# Substitutions at the interface of an antibody Fv with a cation antiporter

The target was a cation antiporter from Methanococcales, with the sequence: MRLLATIGYLAVLIKAITESWVDVVRRSINGKIEPQIIEMESIIENPTGLILLSWSITATPGTLVIDLLPEERKLKVAVISPRSREDIVPFEPYIKKMFD

The starting Fv, numbered sequentially along each chain, was: VH: EVQLVESGAEVKKPGSSVKVSCKASGYIFLGYSIHWVRQAPGQGLEWMGGINPAYETTYYAQKFQGRVTITADESTSTAYMELSSLRSEDTAVYYCARYEYYFGHSLGVWGQGTTVTVSS VL: QSALTQPASVSGSLGQSVTISCTGTSSDDGRYYYVSWYQQHPGKAPNLMIYEDNRASGVSNRFSGSKSGNTASLTISGLQAEDEADYYCSSEGIDHTFVFGGGTKLTVL

Co-folded model of the target and the binder:
Amino acid sequence: MRLLATIGYLAVLIKAITESWVDVVRRSINGKIEPQIIEMESIIENPTGLILLSWSITATPGTLVIDLLPEERKLKVAVISPRSREDIVPFEPYIKKMFD
Amino acid sequence: EVQLVESGAEVKKPGSSVKVSCKASGYIFLGYSIHWVRQAPGQGLEWMGGINPAYETTYYAQKFQGRVTITADESTSTAYMELSSLRSEDTAVYYCARYEYYFGHSLGVWGQGTTVTVSS
Amino acid sequence: QSALTQPASVSGSLGQSVTISCTGTSSDDGRYYYVSWYQQHPGKAPNLMIYEDNRASGVSNRFSGSKSGNTASLTISGLQAEDEADYYCSSEGIDHTFVFGGGTKLTVL
């Protein structure tokens, strides 16, 4: 059911924003940053889902989608410090369930 | 209070398997990965693997590939590590630990450790 | 080689400072950017002391961490008897794998 996936998405998004906010505040105070641009391929096929993914990444402090290539399901993400794919997109499986 | 509580000590024979549990409390279980680290007597810490319960993604150190299976049960907030084909050198204390994502990429909360003894 | 190299032991007198090093090989995927330090007393689980440059909650300001290139350092100032323990560094790769150093036994003289 899409409702359960939506609830899961919101819960994970709130957690990601909260934890990332704390991290960015620390880095703003101590100056410890190493900005990078990473490229990733999404598991989401629906273009509307990819837009929500891009918005979700950008809403999370310390990460920003700078380019979205929907035909290739590729995103370019600017990060404040080195991060794994799982650190960037914890909400992606929920978005896939909502739209695919 | 965030806590990880591991199952009790075990004595096993060579060639058998052991399954250690790690019950989590005080946080949203799906929000954090659980990793397994062991320590043989008089030796250092050795990372074995981990699981991200939200993706059900597992990670294994190459040394343990094929012998270790890490699982998680959301309904009980419990992670499991099963090590098969036990040998005497697998005698160790096995720890579970919670991974801290955005907060420094470290293992911030540890279980008390489970002693597994492999003897003939 | 993906190991972290620590000295086997270090010692210092009460009130002095010691530094424990942790050296890894370079990685272009962020391995060794996030180095953390753990303290382990005999018979107890490790405790996170330092993550990157930050002290974990409740950790004395006598403990500090730093990193230059592929070498991280844990500095303990004003040594006290309870600082006598094993110290481990660790790093995380972008693939969510961890590596621990071999450990350093700190002896307080």

All structures and binding outcomes described here were predicted by computation, and none was measured.

## The heavy CDR3 loop and the light CDR1 and CDR2 loops

The first design carried heavy F103→G, removing a CDR3 phenyl ring that lay against target V22 and R26. Computed binding went down, and the starting Fv remained the incumbent. The variant could not be placed reliably on the target, so its contacts were unknown. The ring had probably supplied useful nonpolar contact with the valine and the arginine's carbon chain, and glycine may also have loosened the loop.

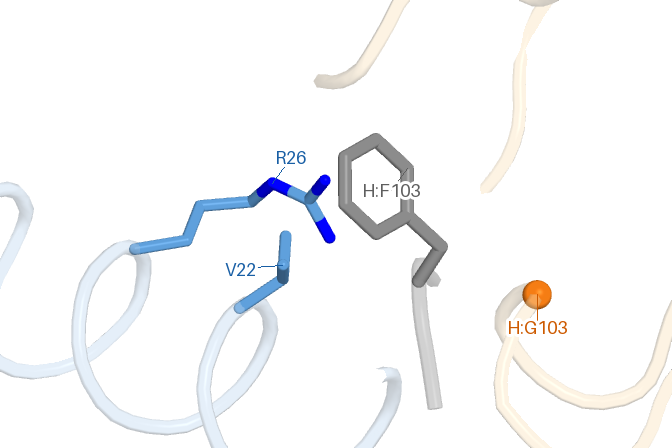
Heavy F103→G is shown beside target V22 and R26, with the old side chain in gray, the new residue in orange and target residues in blue. These views use one predicted model apiece and draw its polar contacts as dashes; only those that persist from model to model count as bonds in the text.

In light CDR2, E52 formed a salt bridge with target R27, and light E52→S replaced it with a short, neutral side chain. The calculation strongly disfavored this design and gave no dependable binding geometry. Serine had neither the charge nor the reach of glutamate, which suggested that the pairing with the arginine mattered.

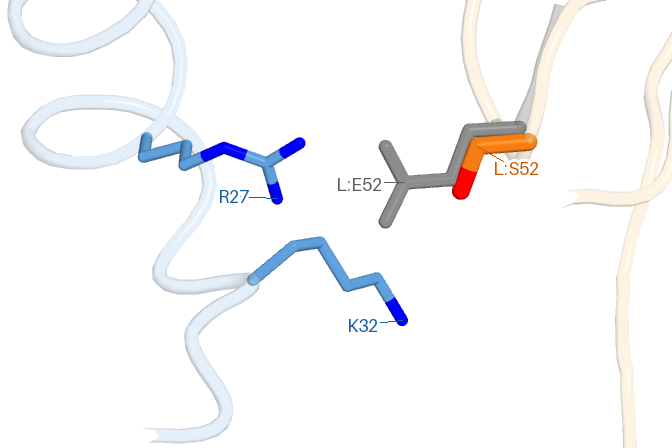
Light E52→S is overlaid on the incumbent's pose, near target R27 and K32.

Heavy Y102→F removed the hydroxyl from a CDR3 tyrosine that contacted target E19, S20, R83 and D87 and was hydrogen-bonded to the D87 backbone. Computed binding was essentially unchanged, and the substitution was not kept. The phenylalanine rested against target A16, E19 and P90, while heavy A54 gained contact with target P93 and heavy H105 a hydrogen bond to target D87. Either the hydroxyl contributed little or these new contacts made up for it.

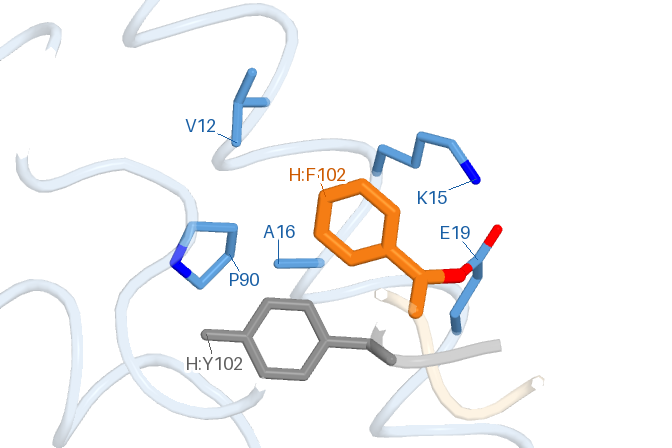
Heavy Y102→F is shown near target A16, E19 and P90, with the incumbent overlaid on the variant's pose.

Light Y34, in CDR1, lay against target P82 and made hydrogen bonds to target S81 and the P82 backbone. With light Y34→S, computed binding fell sharply. No trustworthy model of the complex emerged. Although serine kept a hydroxyl, it was probably too short to reach the same partners, and it had no ring to cover the proline.

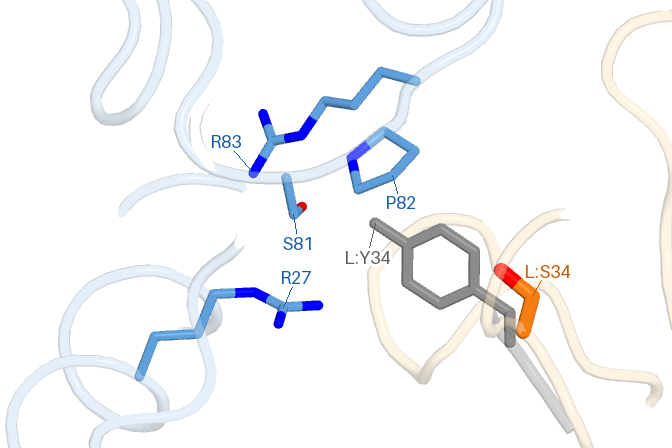
Light Y34→S is overlaid on the incumbent's pose, beside target R27, S81, P82 and R83.

## Around target S84 and E86

Light H96→L put a nonpolar side chain in place of a CDR3 histidine that was hydrogen-bonded to target S84 and touched target E86. The calculation had no real preference between them, so histidine stayed. Leucine touched both target residues without forming the hydrogen bond, suggesting that close packing could stand in for that polar contact.

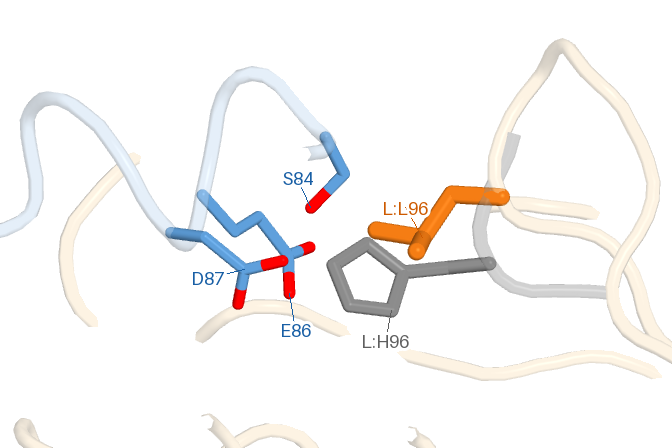
Light H96→L is shown with target S84, E86 and D87.

Heavy T57→Y enlarged a CDR2 residue that only grazed target E86. Computed binding held about level, and the incumbent was retained. The tyrosine found no lasting partner on the target. Elsewhere, heavy A54 met target P93, heavy Y102 and H105 gained hydrogen bonds to target S20 and D87 respectively, and light H96 lost its bond to target S84. The added ring itself appeared to offer the interface nothing.

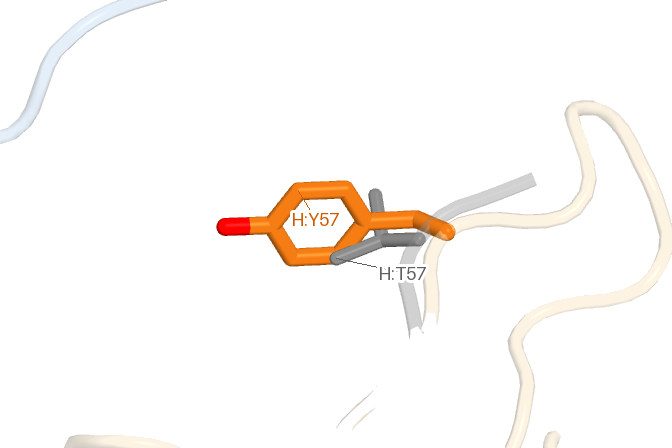
Heavy T57→Y is shown with the incumbent overlaid on the variant's pose and no target residue near enough to draw.

Light H96→R introduced a positive charge where the histidine met target S84 and E86. The design was neither favored nor disfavored and was set aside. Arginine preserved both contacts and added a salt bridge to target E86. The cost of desolvating the charges and ordering a long, flexible side chain may have cancelled the attraction.

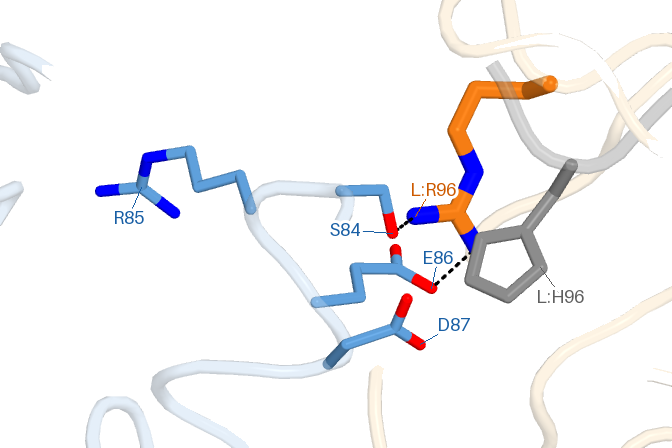
Light H96→R is shown with target S84, R85, E86 and D87.

## The N-terminal helical surface and the surrounding loops

Light N54, in CDR2, made only glancing contact with target R26 and N30. Light N54→Y left computed binding much as it was and was not carried forward. The tyrosine lay along target R26 and formed a hydrogen bond with target N30. Heavy H105 also gained a bond to target D87, while light H96 lost its bond to target S84. These changes may have offset one another.

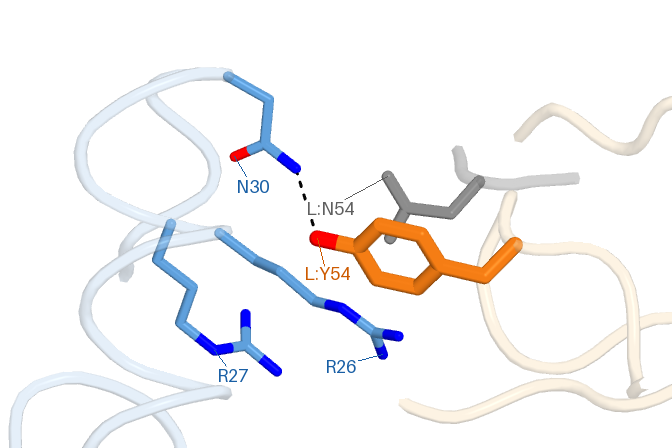
Light N54→Y is shown with target R26, R27 and N30.

Heavy G31→M added a side chain at a CDR1 position where glycine only brushed target K15. Computed binding rose sharply, and this design became the incumbent. Methionine settled against target A11, V12 and K15. Its flexible, nonpolar side chain probably suited the patch formed on this helix by two small hydrophobic residues and the lysine's carbon chain, which glycine could not cover.

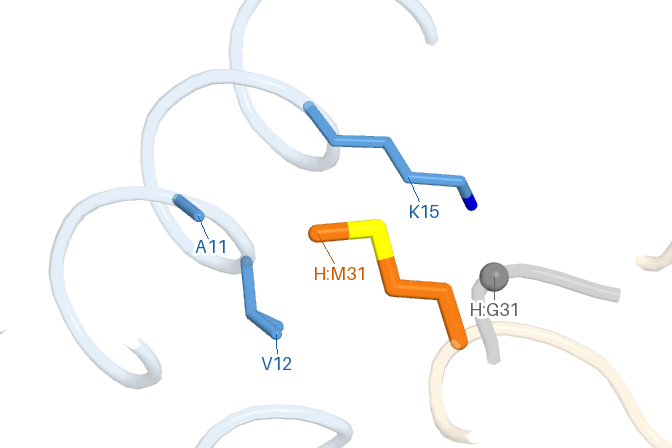
Heavy G31→M is shown with target A11, V12 and K15.

On that background, light D29→V replaced a CDR1 aspartate that had no persistent contact with the target. The calculation strongly disfavored it. Valine did not engage the target either, but contacts disappeared between heavy M31 and target A11, heavy F103 and target V22, and light Y33 and target E34. Direct contacts at the substituted position could not explain the result. The aspartate may have helped shape its loop, and through it the seating of the Fv.

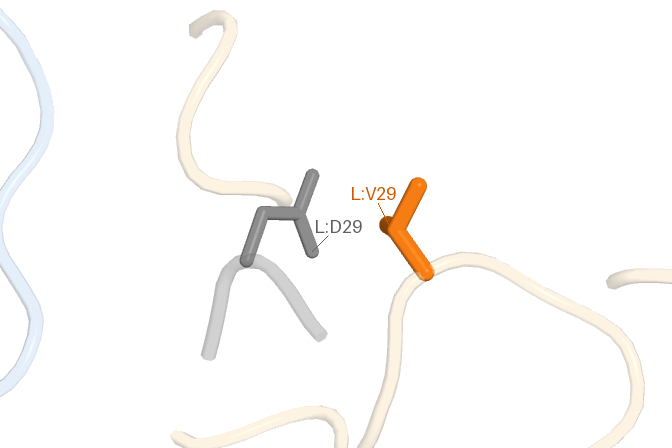
Light D29→V is shown with the incumbent overlaid on the variant's pose and no target residue within drawing range.

## The target segment from S81 to D87

Light H96→N placed a smaller amide where the incumbent's histidine touched target S84 and E86 and was hydrogen-bonded to S84. The calculation favored this design, which became the incumbent and retained heavy M31. Asparagine kept only the hydrogen bond, and nearby light I94 gained contact with target P82. A compact polar residue may have let the loop sit better than leucine or arginine had, although those were tested before heavy M31 was present.

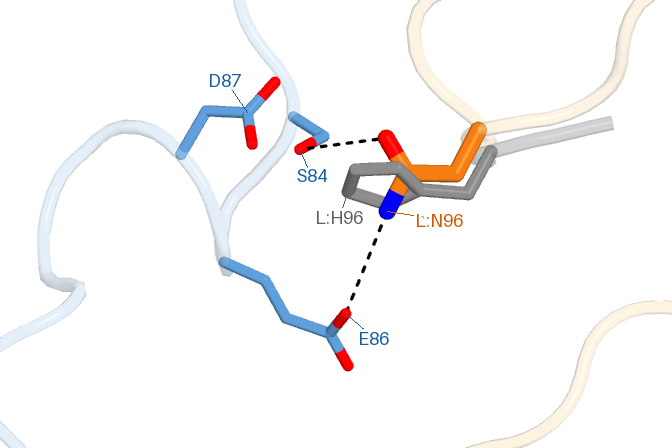
Light H96→N is shown with target S84, E86 and D87.

Heavy H105→G removed a CDR3 side chain that was hydrogen-bonded to target D87. Computed binding went down, so histidine was kept. Glycine made no stable target contact. Heavy Y55 and T57 lost interactions with target E86, as did light I94 with target P82, while heavy S33 and Y59 gained interactions with target E86 and heavy Y99 with target S84. This rearrangement apparently failed to replace the histidine's hold on the aspartate.

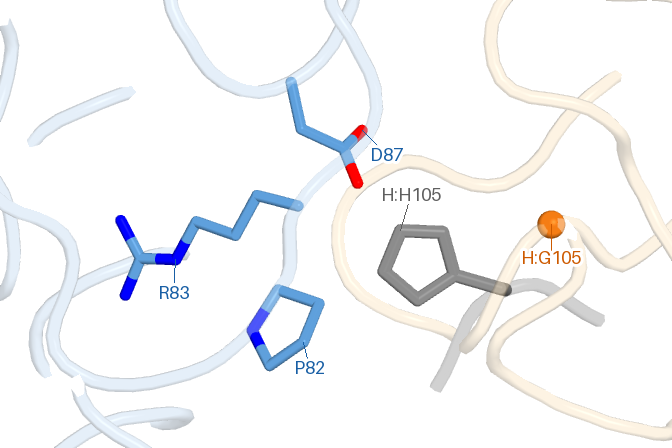
Heavy H105→G is shown with target P82, R83 and D87.

Light Y34→W exchanged the tyrosine bonded to target S81 and the P82 backbone for a larger aromatic residue. The design was disfavored by the calculation. Tryptophan lay against target P82 and R83 but made neither hydrogen bond. Heavy Y102 and F103 gained some packing, whereas heavy T57 lost its bond to target E86 and heavy Y99 its contacts with target D87. Together with the serine result, this suggested that the site needed a hydroxyl held at the far end of a ring.

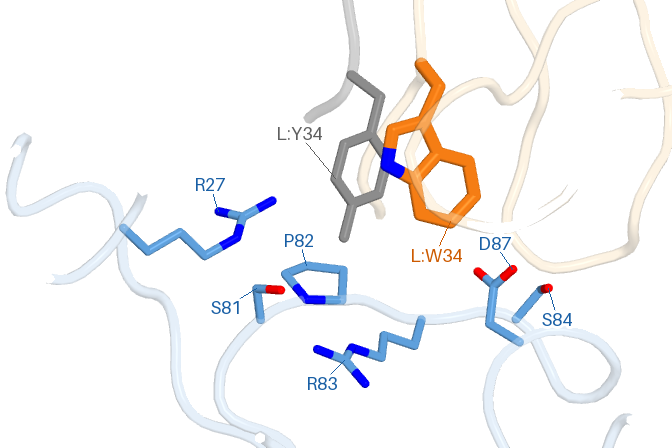
Light Y34→W is shown with target S81, P82, R83 and their neighbors.

Light E92, in CDR3, held its negative charge close to that of target D87. With light E92→Y, computed binding went up, and the substitution joined those already in the incumbent. The tyrosine only skimmed target S84 and D87. Heavy Y101 gained contact with target E19 and a hydrogen bond to target S20, and the backbone of heavy Y102 bonded to target R26. Relief of charge repulsion seemed a likelier cause than the ring's own slight contacts.

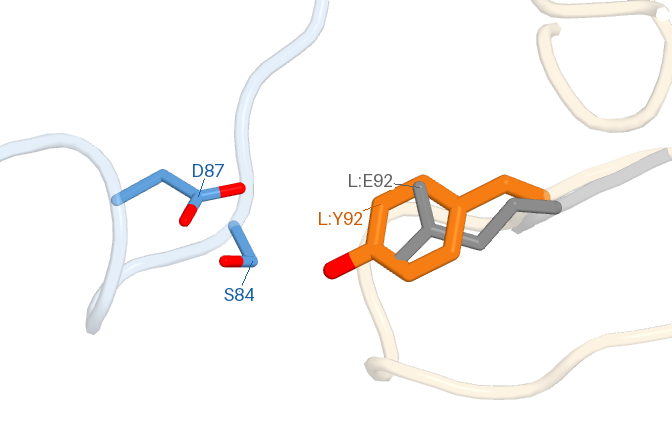
Light E92→Y is shown with target S84 and D87.

## Light CDR2 and target R27

Light E52→K reversed the charge of the glutamate paired with target R27. Computed binding dropped steeply, and the incumbent stood. The variant's position on the target could not be predicted with confidence. Lysine would have faced a basic surface that included target R27 and K32, but neutral serine had also been strongly disfavored, so loss of the salt bridge was the simplest explanation for both.

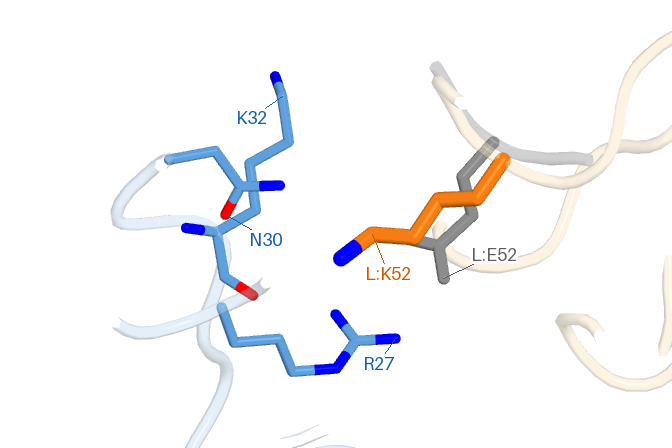
Light E52→K is overlaid on the incumbent's pose, near target R27, N30 and K32.

## The interface as a whole

The best design combined heavy G31→M + light E92→Y + light H96→N. The calculation strongly favored it over the starting Fv, and its interface was predicted with confidence. Its sequence was: VH: EVQLVESGAEVKKPGSSVKVSCKASGYIFLMYSIHWVRQAPGQGLEWMGGINPAYETTYYAQKFQGRVTITADESTSTAYMELSSLRSEDTAVYYCARYEYYFGHSLGVWGQGTTVTVSS VL: QSALTQPASVSGSLGQSVTISCTGTSSDDGRYYYVSWYQQHPGKAPNLMIYEDNRASGVSNRFSGSKSGNTASLTISGLQAEDEADYYCSSYGIDNTFVFGGGTKLTVL

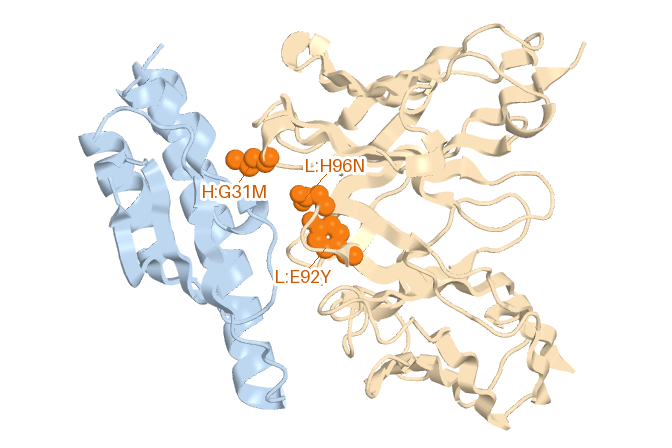
The whole final complex is shown with the target in pale blue, the binder in pale orange and the side chains that differ from the start as orange spheres.

Along the target's N-terminal helical surface, the predictions favored a nonpolar side chain such as methionine at heavy 31, covering target A11, V12 and K15, and an acidic residue at light 52, facing target R27. Between these sites lay the aromatic residues of heavy CDR3, with Y101 and Y102 spanning target E19, S20 and V22. Phenylalanine was tolerated at heavy 102 and preferred to glycine at heavy 103, although heavy F103 was not among the final model's contacts.

Along target S81 to D87, they favored tyrosine at light 34, a compact hydrogen-bonding residue at light 96, neutral tyrosine over glutamate at light 92, and histidine over glycine at heavy 105. In the final model, target E86 was met by the neutral hydrogen-bond donors heavy N52, T57 and Y59, and target D87 by heavy Y99 and H105.

The predictions argued against removing or reversing the charge at light 52, shrinking or enlarging light Y34, cutting heavy CDR3 contact residues back to glycine, and leaving an acid beside target D87. They also favored keeping light D29, despite its lack of direct contact. Extra bulk at heavy 57 or light 54, and an added salt bridge from light 96, brought no computed advantage.